The target is a YwqG family protein from Cyanophyceae; the sequence shown may be one domain of it.

Target sequence: MNYKPYIPIPPELEPYRDRIEATIRPFIEITIENNDQVDWWQSKFGGLPYLPKGFDYPKSSEGDYLFFIAQINFAEVPLLEGFPNQGIVQFYISYEFPYGLNYKNQTDQSGFRVLYFEKPDLNIKNIIRNFDFLPKTETNIIDGCCSLNFTQKYAPISYSGINEIVANDYFDLLDTNEGIFDEYIKLSYSCRSKIGGYPDFVRTELIYTVHLEEKTTEFLRNAIEQDPEILLFQMASESNDVLSINWIYSVCNFRILKDDLKKLDFSDIIYDWEY

The starting binder is a helical minibinder of 94 residues.

Starting design: MGLMDKVRELAKKEEPTPEDVEEVAEAFVDEYGDDLSSVFDSDDQVAQFRFHQIMGDIYDELKKTYPIEKAAELNKDIVEAILDKLFEYALENQ

In silico complex, binder last:
């Protein structure tokens, strides 16, 4: 059951308070730590993935090794309705632009991969620990490795989603008043790394996926009609002393249907990145 | 002439040139250089959001004319040119 805490809505937005408050969702804010000493099973950005011994390291449909960007160990994550409380989900992309994004079918995992290990093997002898077979290639997206901190927060719908819920005059007010716009961006935790809540910058990808392959169109159509999409993971551009992430000063996100997440079925994830 | 007018003029061409891209980047810096040069600060997530919102508006305009793959590659060229000029602007105003 969703908790809807009182949030400090700017006075100019009072006419829209009820609509804004109706969109409040719990989510998990992900913050990067200045700590690159990260265990095999621990949540991390960058570094090397947990893989059980004998598991084939993910490759693109062209046979190229994919680049690991993140893993989330749900045992470390505060409980969030609809999400598992155990297991490791992992995200891999292609090394070269457009980094695994298929503009015609954004659920096509031929150039990116999402893996899930529900019950990871905790015996160090049963995991892959040598990755010398991977290329020594650098990517432009991420450099370094760090541990993560997870905090449950609450936020209303992102600015990019407002057009779908509130009147255009509300949207025009945000565009013409810099102070209110800045306050709303902060209030909505926009451009932050997170699990759940609302994705940023999705509107453009949704607009042009209508004329893409039928699978992508049907996926989005079902999400609109039956159940909302869940933001599985969003990774923001940010850096600290041990990690640099640059989605060209934007975010990437991975979205999943609620019913697929309940089944722990990660085969139909929407990967989205726009710059 | 503002940024979006330059984008619309670029979009009238079947094959925009690198010079066309540079004119869009110059228009961006003329209009937003003071406000958005802080996009390079990883802690300024408001500037990053504003920057990307504008990049999305450019991309939406390109998609009206070009197939999605070409629009995406052209948007990449424009974003890179904008970031190069914005970075130079930020250095000159330190």
């Amino acid at each position: 059951m969703n908790y809807k805490p009182y949030i400090p809505i700017p006075p100019e937005l009072e006419p829209y308070r009820d609509r804004i408050e109706a969109t409040i969702r719990p989510f998990i804010e992900i913050t990067i730590e200045n700590n690159d000493q990260v265990d095999w099973w621990q949540s991390k950005f960058g570094g090397l993935p947990y893989l059980p011994k004998g598991f084939d390291y993910p490759k693109s449909s062209e046979g190229d090794y994919l680049f690991f960007i993140a893993q989330i160990n749900f045992a470390e994550v505060p409980l969030l309705e609809g999400f598992p409380n155990q297991g490791i989900v992992q995200f891999y992309i292609s090394y070269e632009f457009p980094y695994g994004l298929n503009y015609k079918n954004q659920t096509d995992q031929s150039g990116f991969r999402v893996l899930y290990f529900e019950k990871p093997d905790l015996n160090i002898k049963n995991i892959i620990r040598n990755f010398d077979f991977l290329p020594k290639t650098e990517t432009n997206i991420i450099d370094g490795c760090c541990s993560l901190n997870f905090t449950q927060k609450y936020a209303p719908i992102s600015y990019s989603g407002i057009n779908e819920i509130v009147a255009n005059d509300y949207f025009d007010l945000l565009d013409t008043n810099e102070g209110i716009f800045d306050e709303y961006i902060k209030l909505s935790y926009s451009c932050r790394s997170k699990i759940g809540g609302y994705p940023d910058f999705v509107r453009t990808e949704l607009i042009y996926t209508v004329h893409l392959e039928e699978k992508t169109t049907e996926f989005l159509r079902n999400a609109i009609e039956q159940d909302p999409e869940i933001l599985l993971f969003q990774m923001a551009s940010e850096s600290n002393d041990v990690l640099s992430i640059n989605w060209i000063y934007s975010v990437c996100n991975f979205r999943i249907l609620k019913d697929d997440l309940k089944k722990l079925d990660f085969s139909d994830i929407i990967y989205d990145w726009e710059y | 002439m503002g940024l979006m007018d330059k984008v619309r003029e670029l979009a009238k061409k079947e094959e925009p040139t690198p010079e066309d891209v540079e004119e869009v980047a110059e228009a961006f810096v003329d209009e937003y250089g003071d406000d958005l040069s802080s996009v390079f600060d990883s802690d300024d997530q408001v500037a990053q959001f504003r920057f990307h919102q504008i990049m999305g508006d450019i991309y939406d305009e390109l998609k009206k004319t070009y197939p999605i793959e070409k629009a995406a590659e052209l948007n990449k060229d424009i974003v890179e040119a904008i970031l190069d000029k914005l970075f130079e602007y930020a250095l000159e105003n330190q």

No laboratory measurement stands behind this account: the structures were computed, and each effect was called from a structure prediction model's interface score.

In the starting model, the binder's third and fourth helices carried most of the contact. On helix 3, F49 sat among the target's Y159, F181, I185, C191 and F201, a largely greasy patch. Nearby, V46 lay against D182, I185 and K186, R50 paired its positive charge with E178 and D182, and H52 met F201, S250 and Y275. On helix 4, I68 and A72 rested on Y103, E69 formed a salt bridge with K104, and K76 and V79 lay along Y275. This design was the first incumbent, the running best against which each mutant was compared.

## Mutant 1: E69Q

The mutation fell on helix 4 of the binder, where E69 held a salt bridge with the target's K104. The mutant ranked worse, and the incumbent stayed. Q69 made only slight contact with K104. Glutamine is close to glutamate in size but has no charge, so the lost ion pair probably explains the result.

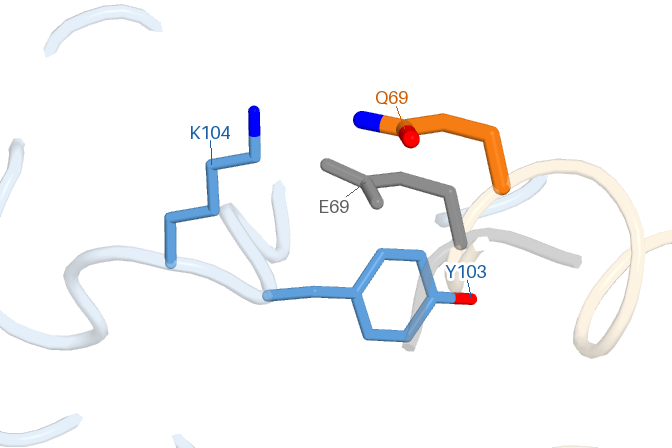
E69Q, with the old side chain in gray, the new one in orange and the target's Y103 and K104 in blue. Here and below, any dashes link polar atoms that lie close in one sampled model; the text follows the consensus of the predictions, so the two can differ.

## Mutant 2: F49L and A72L

Two mutations came together. F49, on helix 3, filled the patch formed by the target's Y159, F181, I185, S190, C191 and F201; A72, on helix 4, touched Y103. The pair was computed to be unfavorable and was not kept. L49 lost F181, S190 and F201, while L72 kept Y103 and added Y275, including a hydrogen bond from its own backbone. The smaller, non-aromatic side chain at 49 may have cost contact, but the pair cannot be separated.

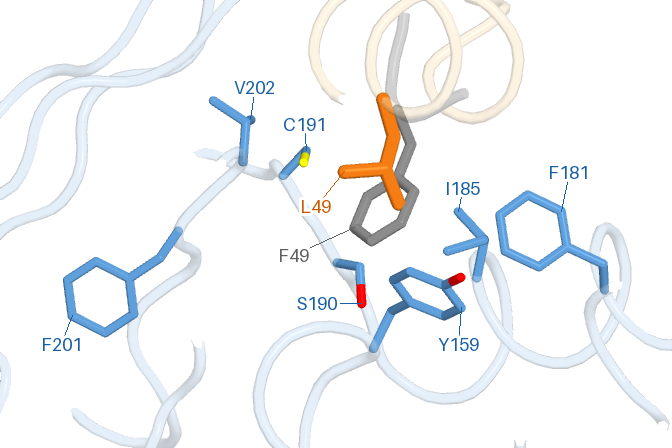
F49L beside the target's Y159, F181, I185, S190, C191, F201 and V202.

## Mutant 3: V46I and I68L

V46, on helix 3, lay against the target's D182, I185 and K186, and I68, on helix 4, against Y103. With both mutations in place, the complex was predicted to be destabilized, so the incumbent stood. I46 kept only D182, whereas L68 still met Y103. Elsewhere, R50 lost its salt bridge with E178. Both swaps exchanged one greasy side chain for another, and the model does not show which mattered more.

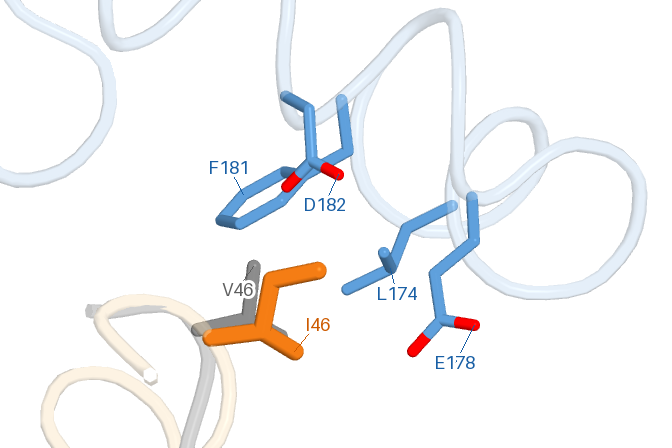
V46I near the target's L174, E178, F181 and D182, with the old binder laid onto the new pose.

## Mutant 4: Q53R

On helix 3, Q53 rested against the target's Y159. Replacing it with arginine left the ranking about the same, and the mutation was not carried forward. R53 reached more of the target: it kept Y159, with a hydrogen bond, met F181, and formed a salt bridge with D175. A positive charge suits an acidic neighbor, yet here the added contacts brought no clear predicted gain.

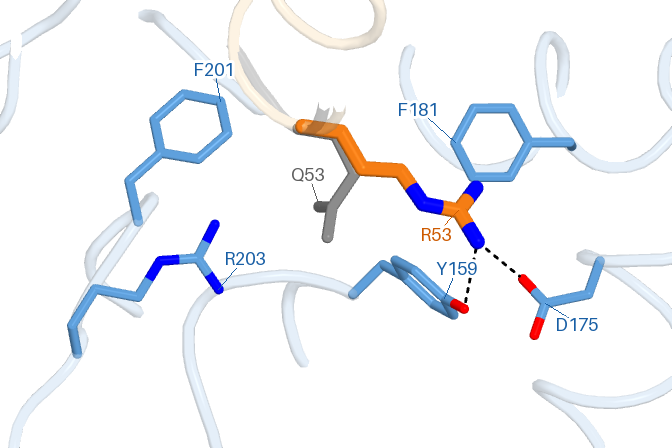
Q53R near the target's Y159, D175, F181, F201 and R203.

## Mutant 5: N75Y

The side chain of N75, on helix 4, made a hydrogen bond to the backbone of the target's Y275. The mutant ranked far worse than the incumbent, which remained in place. The model gave Y75 no dependable placement, so its contacts cannot explain the drop. Tyrosine is much larger than asparagine, and its bulk may have been hard to fit.

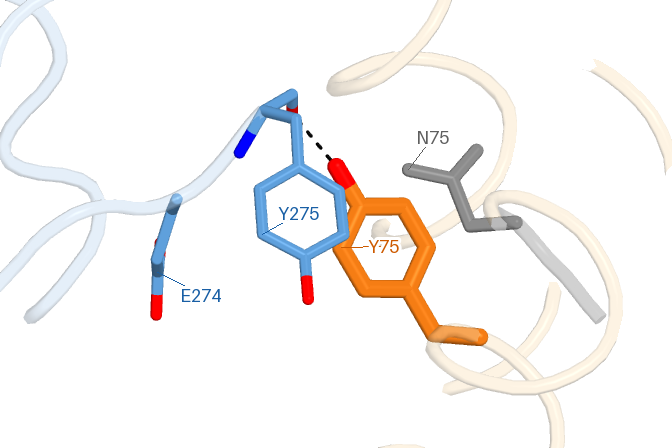
N75Y near the target's E274 and Y275.

## Mutant 6: V46I and K76I

V46I appeared again, now with K76I on helix 4. V46 touched the target's D182, I185 and K186; K76 lay against F97 and Y275. Together the mutations were computed to be highly unfavorable, and neither was retained. I46 met F181 and D182 but lost I185 and K186. I76 touched the same residues as the lysine had, while I68 lost Y103. The blame cannot be divided between the two.

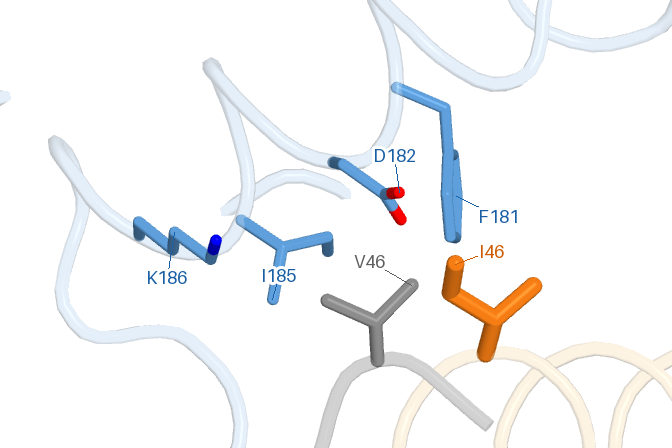
V46I near the target's F181, D182, I185 and K186.

## Mutant 7: F49W

This mutation enlarged the aromatic side chain at 49, which sat among the target's Y159, F181, I185, S190, C191 and F201. The mutant ranked worse, and phenylalanine stayed. W49 touched every one of those residues, so lost contact at this position was not the cause. Tryptophan's greater size may have strained a patch that phenylalanine already filled; nearby, R50 no longer lay against E178, and V46 lost K186.

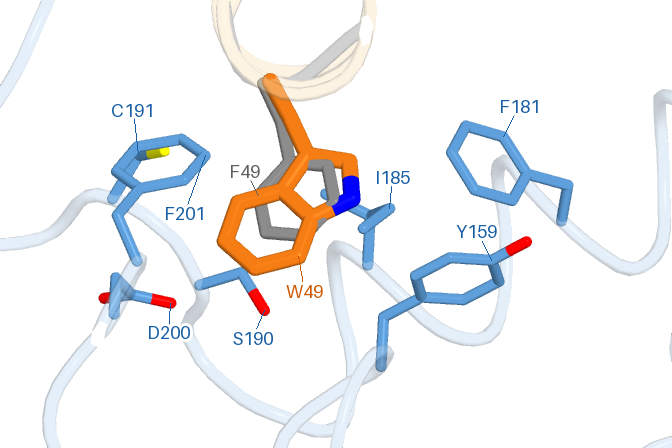
F49W among the target's Y159, F181, I185, S190, C191, D200 and F201.

## Mutant 8: Q53E and I68L

Q53 rested on the target's Y159, and I68 on Y103. The double mutant was predicted to destabilize the complex and was set aside. E53 still touched Y159, but L68 had no steady contact with the target. A negative charge at 53 would also be poorly matched to the acidic D175 nearby, though either mutation could have contributed.

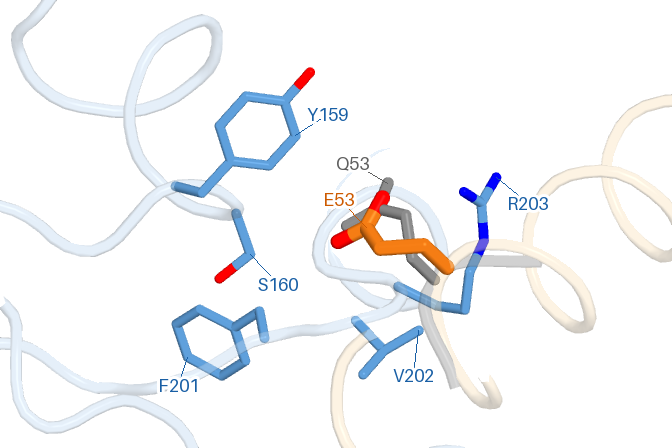
Q53E near the target's Y159, S160, F201, V202 and R203.

## Mutant 9: H52L and N75H

H52, on helix 3, met the target's F201, S250 and Y275, and N75, on helix 4, made its hydrogen bond to the backbone of Y275. This pair ranked better and became the new incumbent. L52 kept all three contacts and added Y249; H75 lay against Y275 without the earlier hydrogen bond. The binder also shifted in its pose. Greasy leucine plausibly suits this aromatic surface, but the gain belongs to the pair.

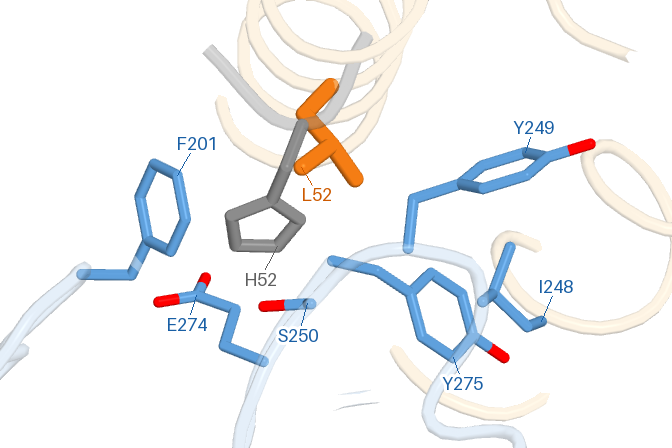
H52L near the target's F201, I248, Y249, S250, E274 and Y275.

## Mutant 10: G56S

In the new incumbent, G56 on helix 3 only grazed the target's Y275. G56S was computed to be strongly unfavorable, and the glycine was kept. S56 gained a hydrogen bond to E274, but L52 lost Y275, F51 lost Y249 and R50 lost L174. Even a small added side chain may have been too large here, at a price the new bond did not repay.

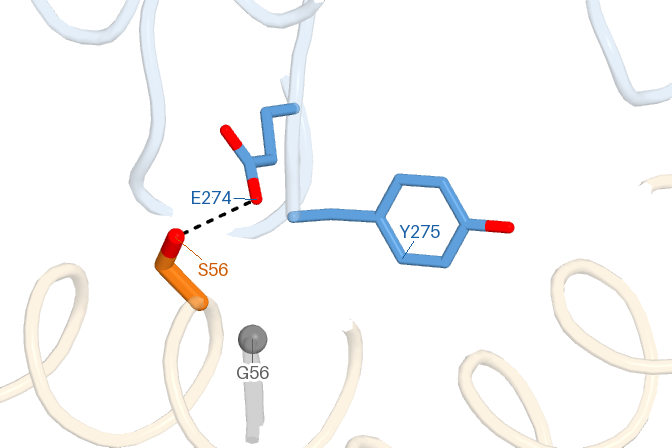
G56S near the target's E274 and Y275.

## Mutant 11: Q53R

The Q53R mutation was tried again, now in the shifted pose, where Q53 had only faint contact with the target's Y159 and L174. This time it was predicted to stabilize the complex, and it was carried forward. R53 formed salt bridges with both D172 and D175. Its positive charge probably answered that acidic pair, whereas in the first pose it had reached only D175.

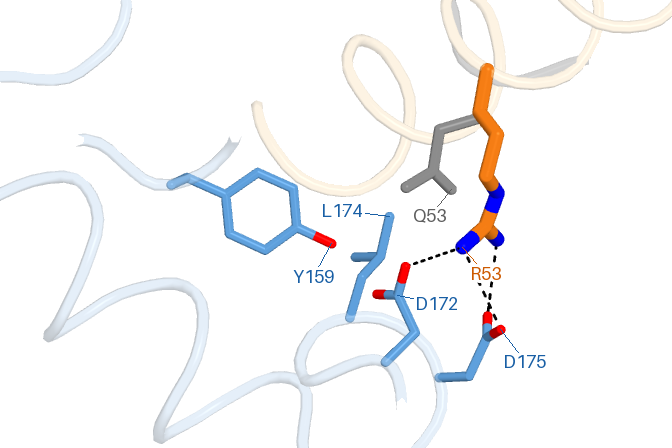
Q53R near the target's Y159, D172, L174 and D175.

## Mutant 12: K76F

K76, on helix 4, lay against the target's F97. Its replacement by phenylalanine was computed to be favorable, and the mutant became the incumbent. F76 kept F97 and also touched Y99 and Y275. An aromatic, uncharged side chain likely suits this cluster of aromatic residues better than lysine does.

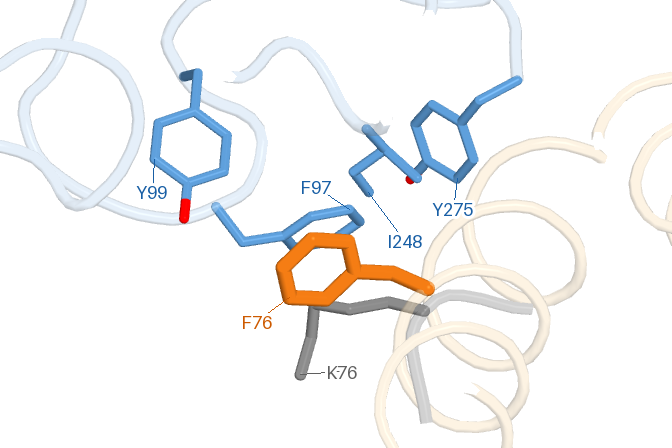
K76F near the target's F97, Y99, I248 and Y275.

## Mutant 13: V79T

V79, further along helix 4, touched the target's I248 and Y275. The mutation made little difference to the ranking, and valine was kept. T79 met the same two residues. Valine and threonine are similar in size, which may be why the added hydroxyl was tolerated.

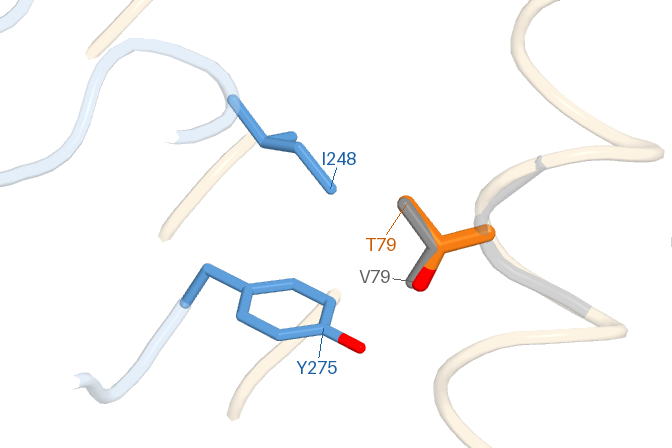
V79T near the target's I248 and Y275.

## Mutant 14: H75F

H75 lay against the target's Y275. H75F ranked far worse, and the histidine remained. As with Y75, the model could not place the new side chain reliably, so the contacts leave the result unexplained. Lost polarity alone would not account for both failures, since tyrosine carries a hydroxyl.

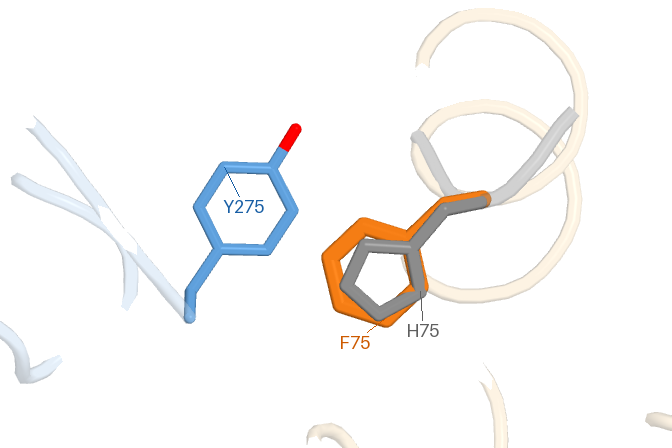
H75F near the target's Y275, with the variant laid onto the earlier design's pose.

## Mutant 15: R53L

R53 held salt bridges with the target's D172 and D175 and lay against L174. Its mutation to leucine was predicted to destabilize the complex severely, and the incumbent stood. L53 had only a slight contact with F181. An uncharged side chain cannot pair with the two aspartates, which probably accounts for much of the loss.

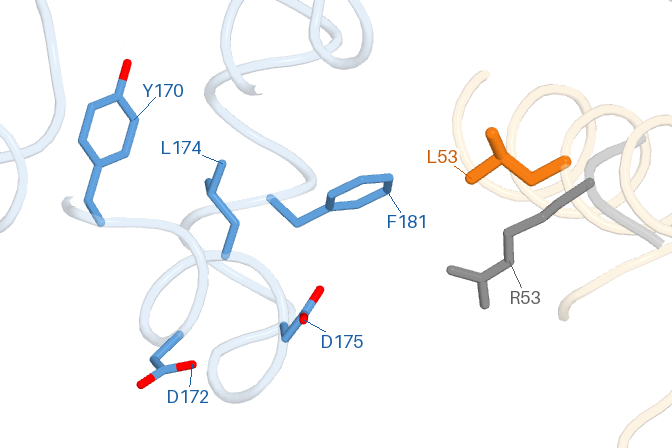
R53L near the target's Y170, D172, L174, D175 and F181.

## The final design

The overall best was the incumbent from K76F, carrying H52L, Q53R, N75H and K76F. It ranked far better than the starting design, and its interface was predicted with confidence.

Final design: MGLMDKVRELAKKEEPTPEDVEEVAEAFVDEYGDDLSSVFDSDDQVAQFRFLRIMGDIYDELKKTYPIEKAAELHFDIVEAILDKLFEYALENQ

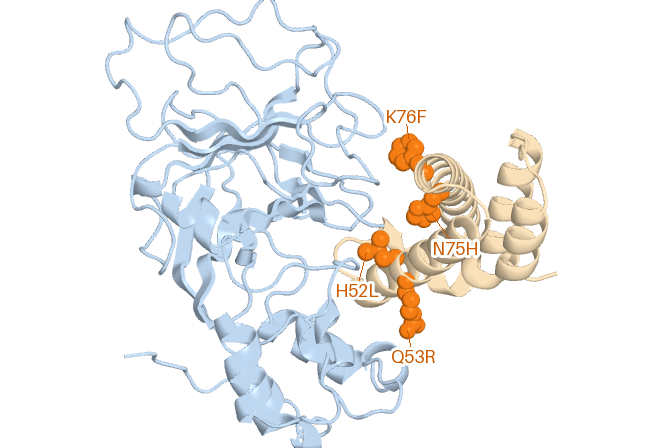
The whole final complex, with the target in pale blue, the binder in pale orange and the side chains that differ from the start as orange spheres.

## What this target wants from a binder

The predictions favored a greasy, aromatic core with charges matched around it. At 49, phenylalanine suited the patch around Y159, F181, I185, C191 and F201; tryptophan ranked worse alone, and leucine did so alongside A72L. Leucine at 52 and histidine at 75 arrived together, so their separate worth is unknown, but phenylalanine or tyrosine at 75 was best avoided. An aromatic residue at 76 suited F97, Y99 and Y275.

Charge mattered at the edges. Arginine at 53 was favored opposite D172 and D175, though its benefit depended on the pose, and glutamate at 69 was favored opposite K104. Glycine was preferred at 56, while 79 accepted valine or threonine. Isoleucine at 46 and leucine at 68 appeared only in unfavorable pairs, which is a reason for caution rather than a verdict on either.